# Side-chain replacements in a nanobody against a Klebsiella FimD/PapC domain

How can a binder grip a surface that mixes exposed rings, bare backbone and charged groups? Nonpolar side chains need cover from water, while polar groups that give up water need new partners. This problem was posed by a site of strands and loops on a FimD/PapC C-terminal domain-containing protein from Klebsiella.

Target sequence: MKISYQARQGYPLLITVTGAAHPLPFGTEVHDASGRTVGYVGQGGQIYARVEQVRGVLTVRAGEQSCRLAYVLSNGQAETLEQLSLRCE

Starting nanobody: QVQLVESGGGLVQAGGSLRLSCAASGYTISDLDMGWYRQAPGKERELVAGIYSDGSNTYYADSVKGRFTISRDNAKNTVYLQMNSLKPEDTAVYYCAAMDYGGFFNMYWGQGTQVTVSS

Co-folded model of the target and the binder:
């Protein structure tokens, strides 16, 4: 198994966010449940994140807007980018 | 390895102006989205202004719109934040950051420069 020797640990995610009242500004930090920064909003409002668990909750706060994004990975392979569409709750 | 060095911070009276600079080395910023963040004591770091690699698209937090201007000079490999009409609530450490989408996504940070606005 070759998953564990990437320079950064975990599963890369590209997340399309739906249901946000306003587009998330690029550069906004994305936090996991422990409050650790695990990703950022990139161009086009998609989230680039790297997570260590195959399920969890991510939080994005931009001004007055806050999004809670619950995810479950289908493949769980670090070599494969997981592309998810998650609702801002 | 990308290195970002901020300068131009300092103490200024309310209503005054400062210009922050972020000089990059070890990488050419022409392909990078760049941003300025700030963190006041006891608060979460927040994005203040951003500029896309093409230079035509910018972002500003509502709290600084009309007062702050981000710009880039690719020939000097430098990003600027012009801060006008400064308020005490702008007091923070200001960080330059570069967003590199190569290989997935990397975020490079400067060391920060202190801005203090006295009333």
């Amino acid at each position: 198994m070759k998953i564990s020797y990437q320079a950064r640990q975990g599963y890369p995610l590209l997340i399309t966010v739906t249901g946000a009242a306003h587009p998330l500004p690029f550069g906004t930090e994305v936090h996991d449940a422990s409050g650790r920064t695990v990703g950022y909003v990139g161009q086009g409002g998609q989230i680039y994140a790297r997570v260590e668990q195959v399920r969890g909750v991510l939080t994005v706060r931009a001004g007055e807007q806050s999004c809670r994004l619950a995810y479950v990975l289908s493949n769980g392979q670090a070599e494969t980018l997981e592309q998810l569409s998650l609702r801002c709750e | 390895q990308v290195q970002l060095v901020e300068s131009g911070g300092g103490l200024v009276q309310a209503g005054g102006s400062l210009r922050l600079s972020c000089a990059a080395s070890g990488y050419t910023i022409s392909d990078l989205d760049m941003g300025w963040y700030r963190q006041a004591p006891g608060k979460e770091r927040e994005l203040v202004a951003g500029i896309y690699s093409d230079g035509s698209n910018t972002y500003y937090a509502d709290s600084v719109k009309g007062r702050f201007t981000i710009s880039r000079d690719n020939a000097k490999n430098t990003v600027y934040l012009q801060m006008n009409s400064l308020k005490p609530e702008d007091t923070a450490v200001y960080y330059c950051a570069a967003m590199d989408y190569g290989g997935f996504f990397n975020m490079y940070w400067g060391q920060g420069t202190q801005v203090t606005v006295s009333s």

All structures and binding outcomes were computed rather than measured. Residues are numbered sequentially along each chain, not by an antibody scheme. Each mutant was made from, and compared with, the best design so far, called the parent.

At the start, the binder's CDR1 and CDR2 loops lay against target Pro25, Phe26 and Gln43, and CDR3 reached across Tyr40, Tyr48 and Pro12. Framework residues Glu44 and Arg45 formed salt bridges with target Arg61 and Glu29, respectively.

## Ile51Asp/Phe104Met/Phe105Trp

With Ile51Asp/Phe104Met/Phe105Trp, the binder appeared to bind less tightly in the prediction. Ile51 in CDR2 had only grazed target Phe26. In CDR3, Phe104 had rested on target Pro12 and Leu81, and Phe105 on Tyr40 and Tyr48. The mutant could not be placed reliably, and no single replacement could be blamed.

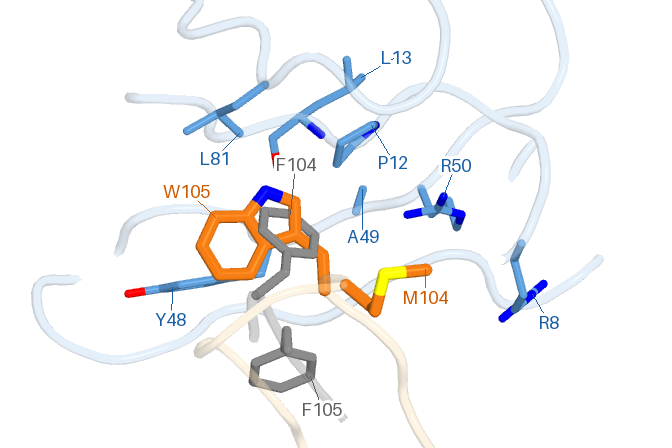
Phe104Met and Phe105Trp near target Pro12, Tyr48 and Leu81, with old side chains gray, new ones orange and target residues blue. The close-ups each come from a single predicted structure, whose polar contacts are dashed; the text goes by what most predictions agree on, which may be fewer bonds.

## Tyr59Leu

Against the parent, Tyr59Leu was predicted to make a poorer binder. Tyr59 in CDR2 had lain against target Pro25, whereas the mutant had no dependable binding geometry. Aromatic faces pair well with proline rings, an arrangement that branched leucine probably could not reproduce.

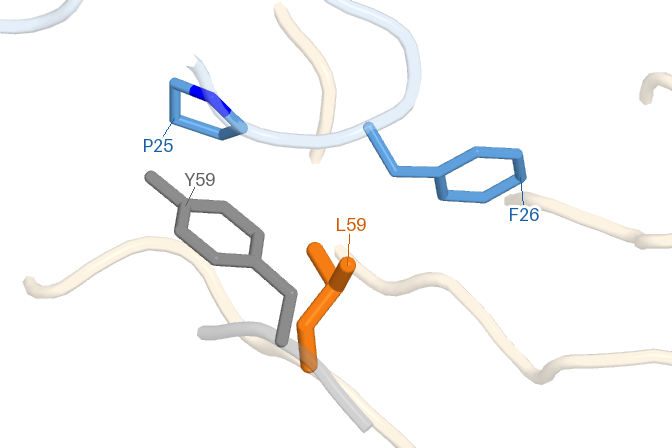
Tyr59Leu beside target Pro25 and Phe26.

## Gly50Asn

Once the binder acquired Gly50Asn, the complex was expected to be more stable. Gly50 in CDR2 had scarcely reached target Phe26. Asparagine packed against that residue and hydrogen-bonded to its backbone, suggesting that a short amide suited the gap. Binder Tyr59 also gained contact with target Phe26, and Phe105 with target Gly39. This mutant became the parent.

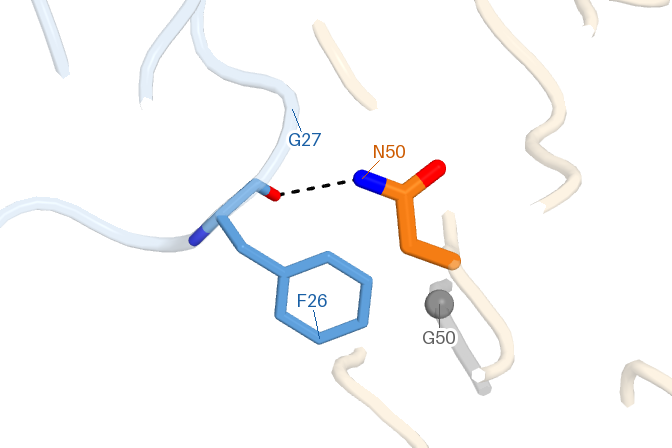
Gly50Asn beside target Phe26 and Gly27.

## Tyr52Asp

Tyr52Asp weakened the predicted affinity. The CDR2 tyrosine had packed against target Phe26 and Gln43, but the shorter, charged aspartate only brushed them, and the binder shifted. In this parent, the lost packing apparently went uncompensated.

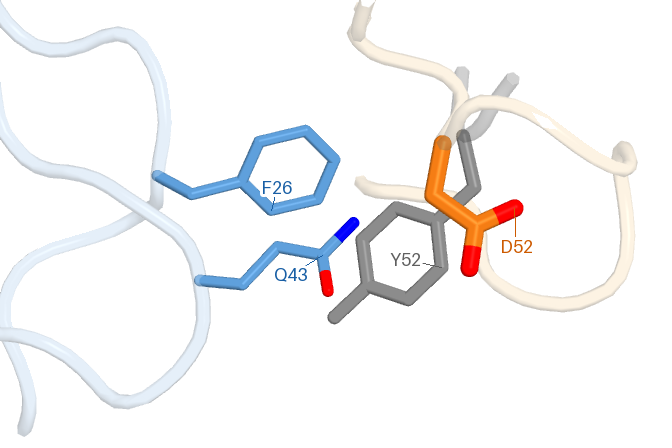
Tyr52Asp beside target Phe26 and Gln43.

## Ile51Val

For the Ile51Val mutant, modelled binding was about the same. Trimming this CDR2 side chain removed only a glancing contact with target Phe26, which presumably contributed little. The parent was retained.

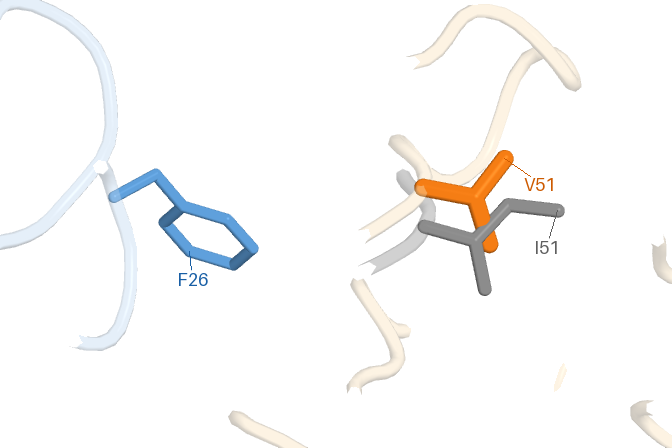
Ile51Val near target Phe26.

## Tyr52Phe

With Tyr52Phe, the binder was computed to bind less tightly. Phenylalanine still packed against target Phe26 and Gln43, so the contacts did not explain the cost of removing the hydroxyl.

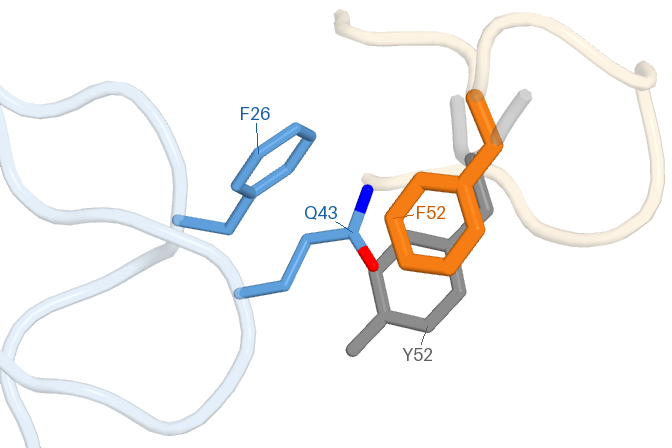
Tyr52Phe beside target Phe26 and Gln43.

## Phe105Trp

Relative to the parent, Phe105Trp left predicted binding essentially unchanged. In this parent, Phe105 had lain on target Val38, Gly39, Tyr40 and Ala49, whereas the larger indole settled on Pro12 and Tyr48. One patch seemed to have been traded for an equivalent one, and phenylalanine stayed.

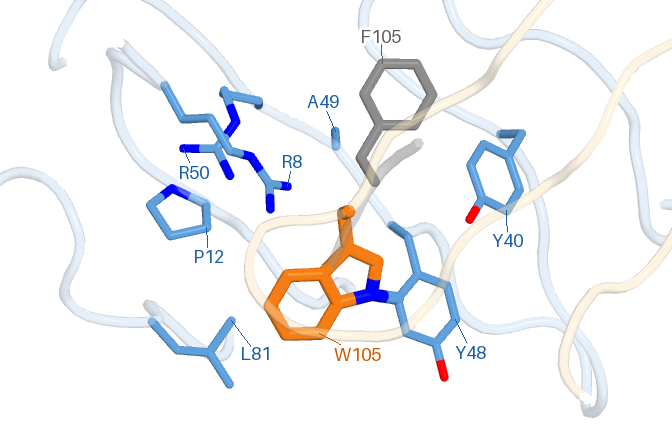
Phe105Trp among target Pro12, Tyr40, Tyr48 and Ala49.

## Asn50Gln/Tyr52Phe/Phe104Leu

With Asn50Gln/Tyr52Phe/Phe104Leu in place, the complex was expected to be much less stable. No reliable arrangement emerged. The replacements lengthened the amide bonded to target Phe26, removed the hydroxyl from the ring beside Gln43, and took away the ring on Pro12 and Leu81. Tyr52Phe had been unfavorable alone, but the others' shares were unresolved.

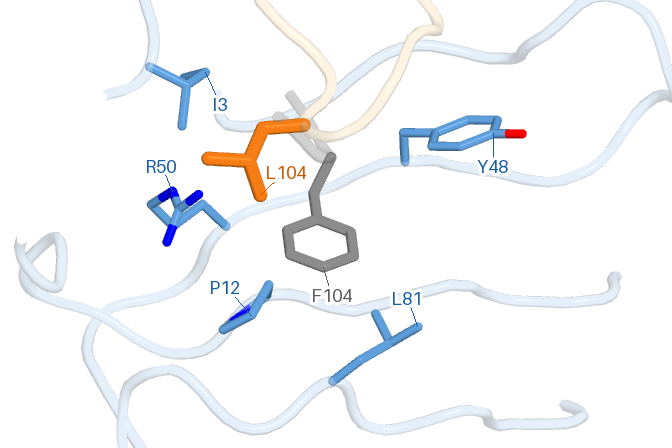
Phe104Leu near target Pro12, Tyr48 and Leu81, with the mutant laid onto the parent's pose.

## Asn50Lys

Asn50Lys sharply weakened the predicted affinity. The amide bonded to the backbone of target Phe26 was gone, and the mutant could not be positioned with confidence. Lysine was probably too long for this spot, and its charge would have been costly to bury.

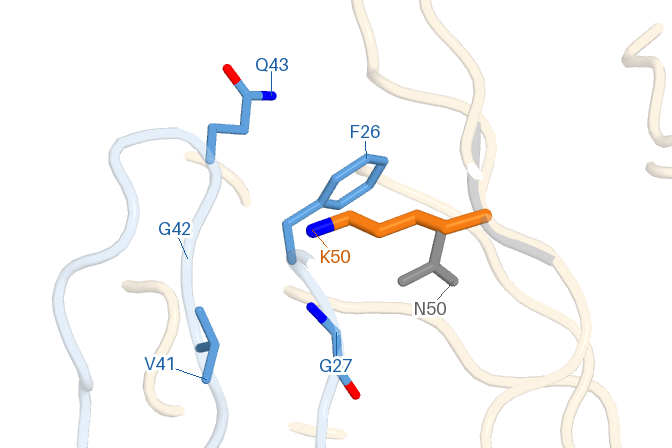
Asn50Lys near target Phe26, Gly27 and Gln43, with the mutant laid onto the parent's pose.

## Tyr52Trp

The Tyr52Trp interface bound no differently overall in the model. Tryptophan preserved the packing on target Phe26 and Gln43. Elsewhere, gains and losses may have cancelled: the backbone of binder Asp100 gained a hydrogen bond to target Tyr40, while Phe105 left Tyr40 and took over Pro12 from Phe104. Tyrosine was kept.

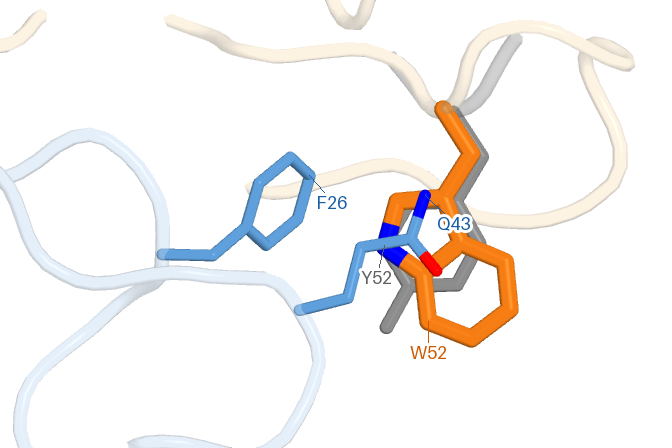
Tyr52Trp beside target Phe26 and Gln43.

## Asp33Asn/Tyr101Glu/Asn106Thr

With Asp33Asn/Tyr101Glu/Asn106Thr, the binder was predicted to bind far more tightly, and it became the parent. In CDR1, Asn33 kept the aspartate's hydrogen bond to target Gln43 but packed on Phe26 instead of Gln43. In CDR3, Tyr101 had rested on target Gly42 and Tyr48. Glu101 lay against Gly42 and Gln43, hydrogen-bonding to the Gln43 backbone and to Tyr48, as a carboxylate can with amide and hydroxyl donors.

Position 106, also in CDR3, made no lasting contact before or after. The binder shifted, bringing Phe104 onto target Ala49. The new bonds offered a plausible explanation, but the gain belonged to the combination.

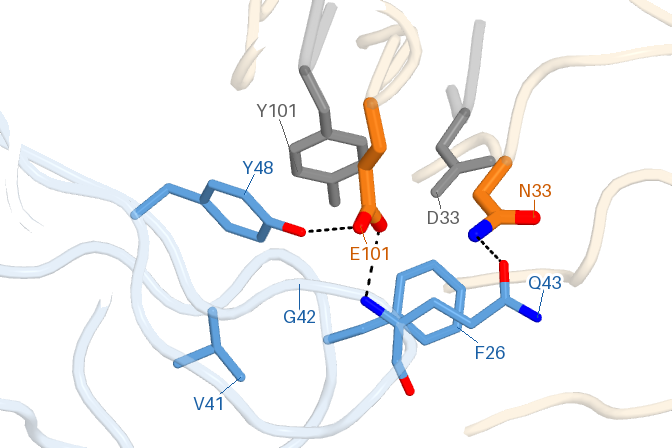
Tyr101Glu and Asp33Asn near target Phe26, Gly42, Gln43 and Tyr48.

## Tyr59Arg

Against the new parent, Tyr59Arg gave a poorer predicted binder. Tyrosine had packed on target Pro25, but arginine only skimmed Pro25 and Phe26, and binder Glu101 lost its bond to target Tyr48. A flexible, charged chain seemed a weak substitute for the ring.

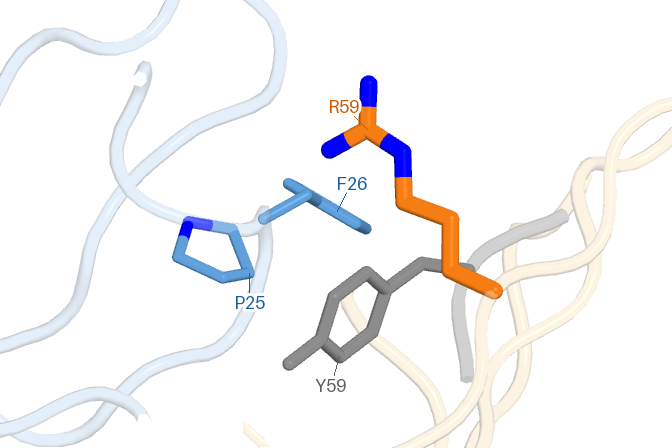
Tyr59Arg beside target Pro25 and Phe26.

## Glu101Arg

After Glu101Arg, the computed complex was far less stable. Arginine made only marginal contact with target Gln43, losing glutamate's packing and its bonds to the Gln43 backbone and Tyr48. Binder Trp109 also lost a hydrogen bond to target Tyr40. Exchanging an acceptor for a longer, positive donor probably mismatched this site.

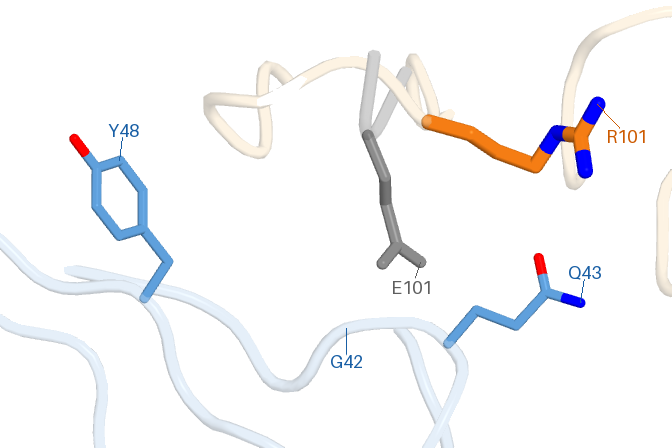
Glu101Arg near target Gly42, Gln43 and Tyr48.

## Asn50Met/Tyr59Phe/Phe105Trp

Asn50Met/Tyr59Phe/Phe105Trp greatly reduced the predicted affinity. Met50 still touched target Phe26 but lacked the backbone hydrogen bond, and the ring at 59 moved from target Pro25 to Phe26. Trp105 left target Tyr40, spread over Pro12, Leu13, Tyr48, Ala49 and Leu81, and bonded to the Leu13 backbone. The binder shifted, and Asn33 lost its hold on target Phe26 and Gln43. Broader tryptophan packing evidently did not offset the combined disruption.

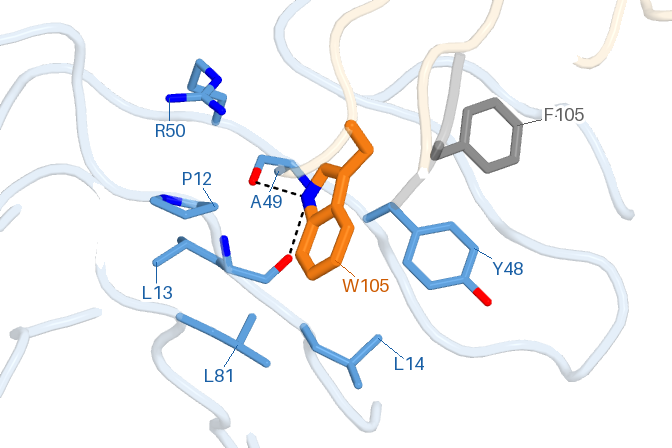
Phe105Trp among target Pro12, Leu13, Tyr48, Ala49 and Leu81.

## Asn33Asp/Phe104Ile/Met107Leu

For the Asn33Asp/Phe104Ile/Met107Leu mutant, modelled binding was much worse. Asp33 retained contact with target Phe26 and the bond to Gln43, and Leu107 in CDR3 stayed on target Tyr40. Phe104 had covered target Pro12, Leu13, Tyr48, Ala49 and Leu81, but isoleucine reached only Pro12 and Arg50 as the binder shifted. The uncovered hydrophobic patch was a likely cause, though it was not isolated.

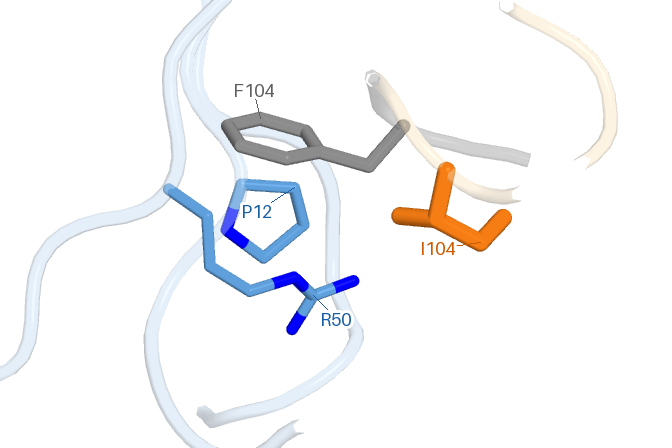
Phe104Ile near target Pro12 and Arg50, with the parent laid onto the mutant's pose.

## Tyr52Asp in the Asn33/Glu101/Thr106 parent

With Tyr52Asp, this parent appeared in the prediction to bind more tightly, and the replacement was carried forward. Here tyrosine had packed only on target Phe26, and aspartate kept that contact. Binder Leu47 gained target Pro25 and Phe105 gained Gly42, although Glu101 lost its bond to Tyr48.

The same replacement had been unfavorable earlier. Perhaps the ring mattered less once it no longer covered target Gln43, or the neutral Asn33 made a negative charge easier to accept. Neither explanation was tested separately.

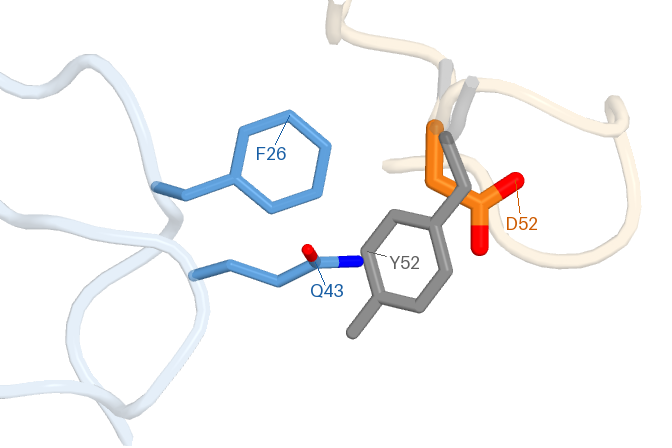
Tyr52Asp beside target Phe26 and Gln43.

## Tyr59Gly

Compared with the parent, Tyr59Gly was predicted to make a far poorer binder. Without a side chain, position 59 lost target Pro25. Binder Leu47, Asp52 and Glu101 also lost packing on target Pro25, Phe26 and Gln43, respectively, suggesting that the tyrosine helped seat the wider interface.

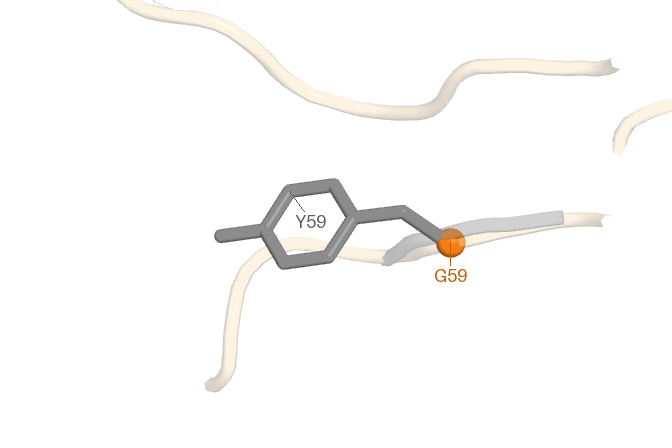
Tyr59Gly, with the parent laid onto the mutant's pose and no target residue close enough to draw.

## What the predictions favored

The best design carried Asp33Asn/Gly50Asn/Tyr52Asp/Tyr101Glu/Asn106Thr. It had a confidently modelled interface and was predicted to bind far better than the starting nanobody.

Final sequence: QVQLVESGGGLVQAGGSLRLSCAASGYTISDLNMGWYRQAPGKERELVANIDSDGSNTYYADSVKGRFTISRDNAKNTVYLQMNSLKPEDTAVYYCAAMDEGGFFTMYWGQGTQVTVSS

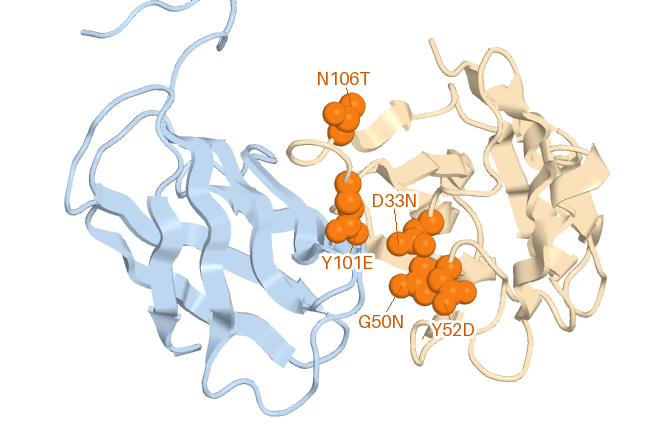
The final complex, with the target pale blue, the binder pale orange and side chains that differ from the start as orange spheres.

The predictions favored polar side chains able to reach the target's backbone: Asn50 at target Phe26 and Glu101 at target Gln43, with Asn33 also bonding to Gln43. They favored rings on the nonpolar patches: Tyr59 on target Pro25, Phe105 on Tyr40 and Tyr48, and Phe104 on Pro12, Leu13, Tyr48 and Ala49, although position 104 was never varied alone. Binder Met99 on target Phe26, Met107 and Trp109 on Tyr40, Tyr37 at the Gly27 backbone and the framework salt bridges completed the interface without being individually tested.

The predictions disfavored long, positive side chains at binder positions 50, 59 and 101, and loss of the ring at 59. Tryptophan at 52 or 105 offered no advantage by itself. Position 52 depended on its surroundings, favoring aspartate only in the parent that already carried Asn33, Glu101 and Thr106.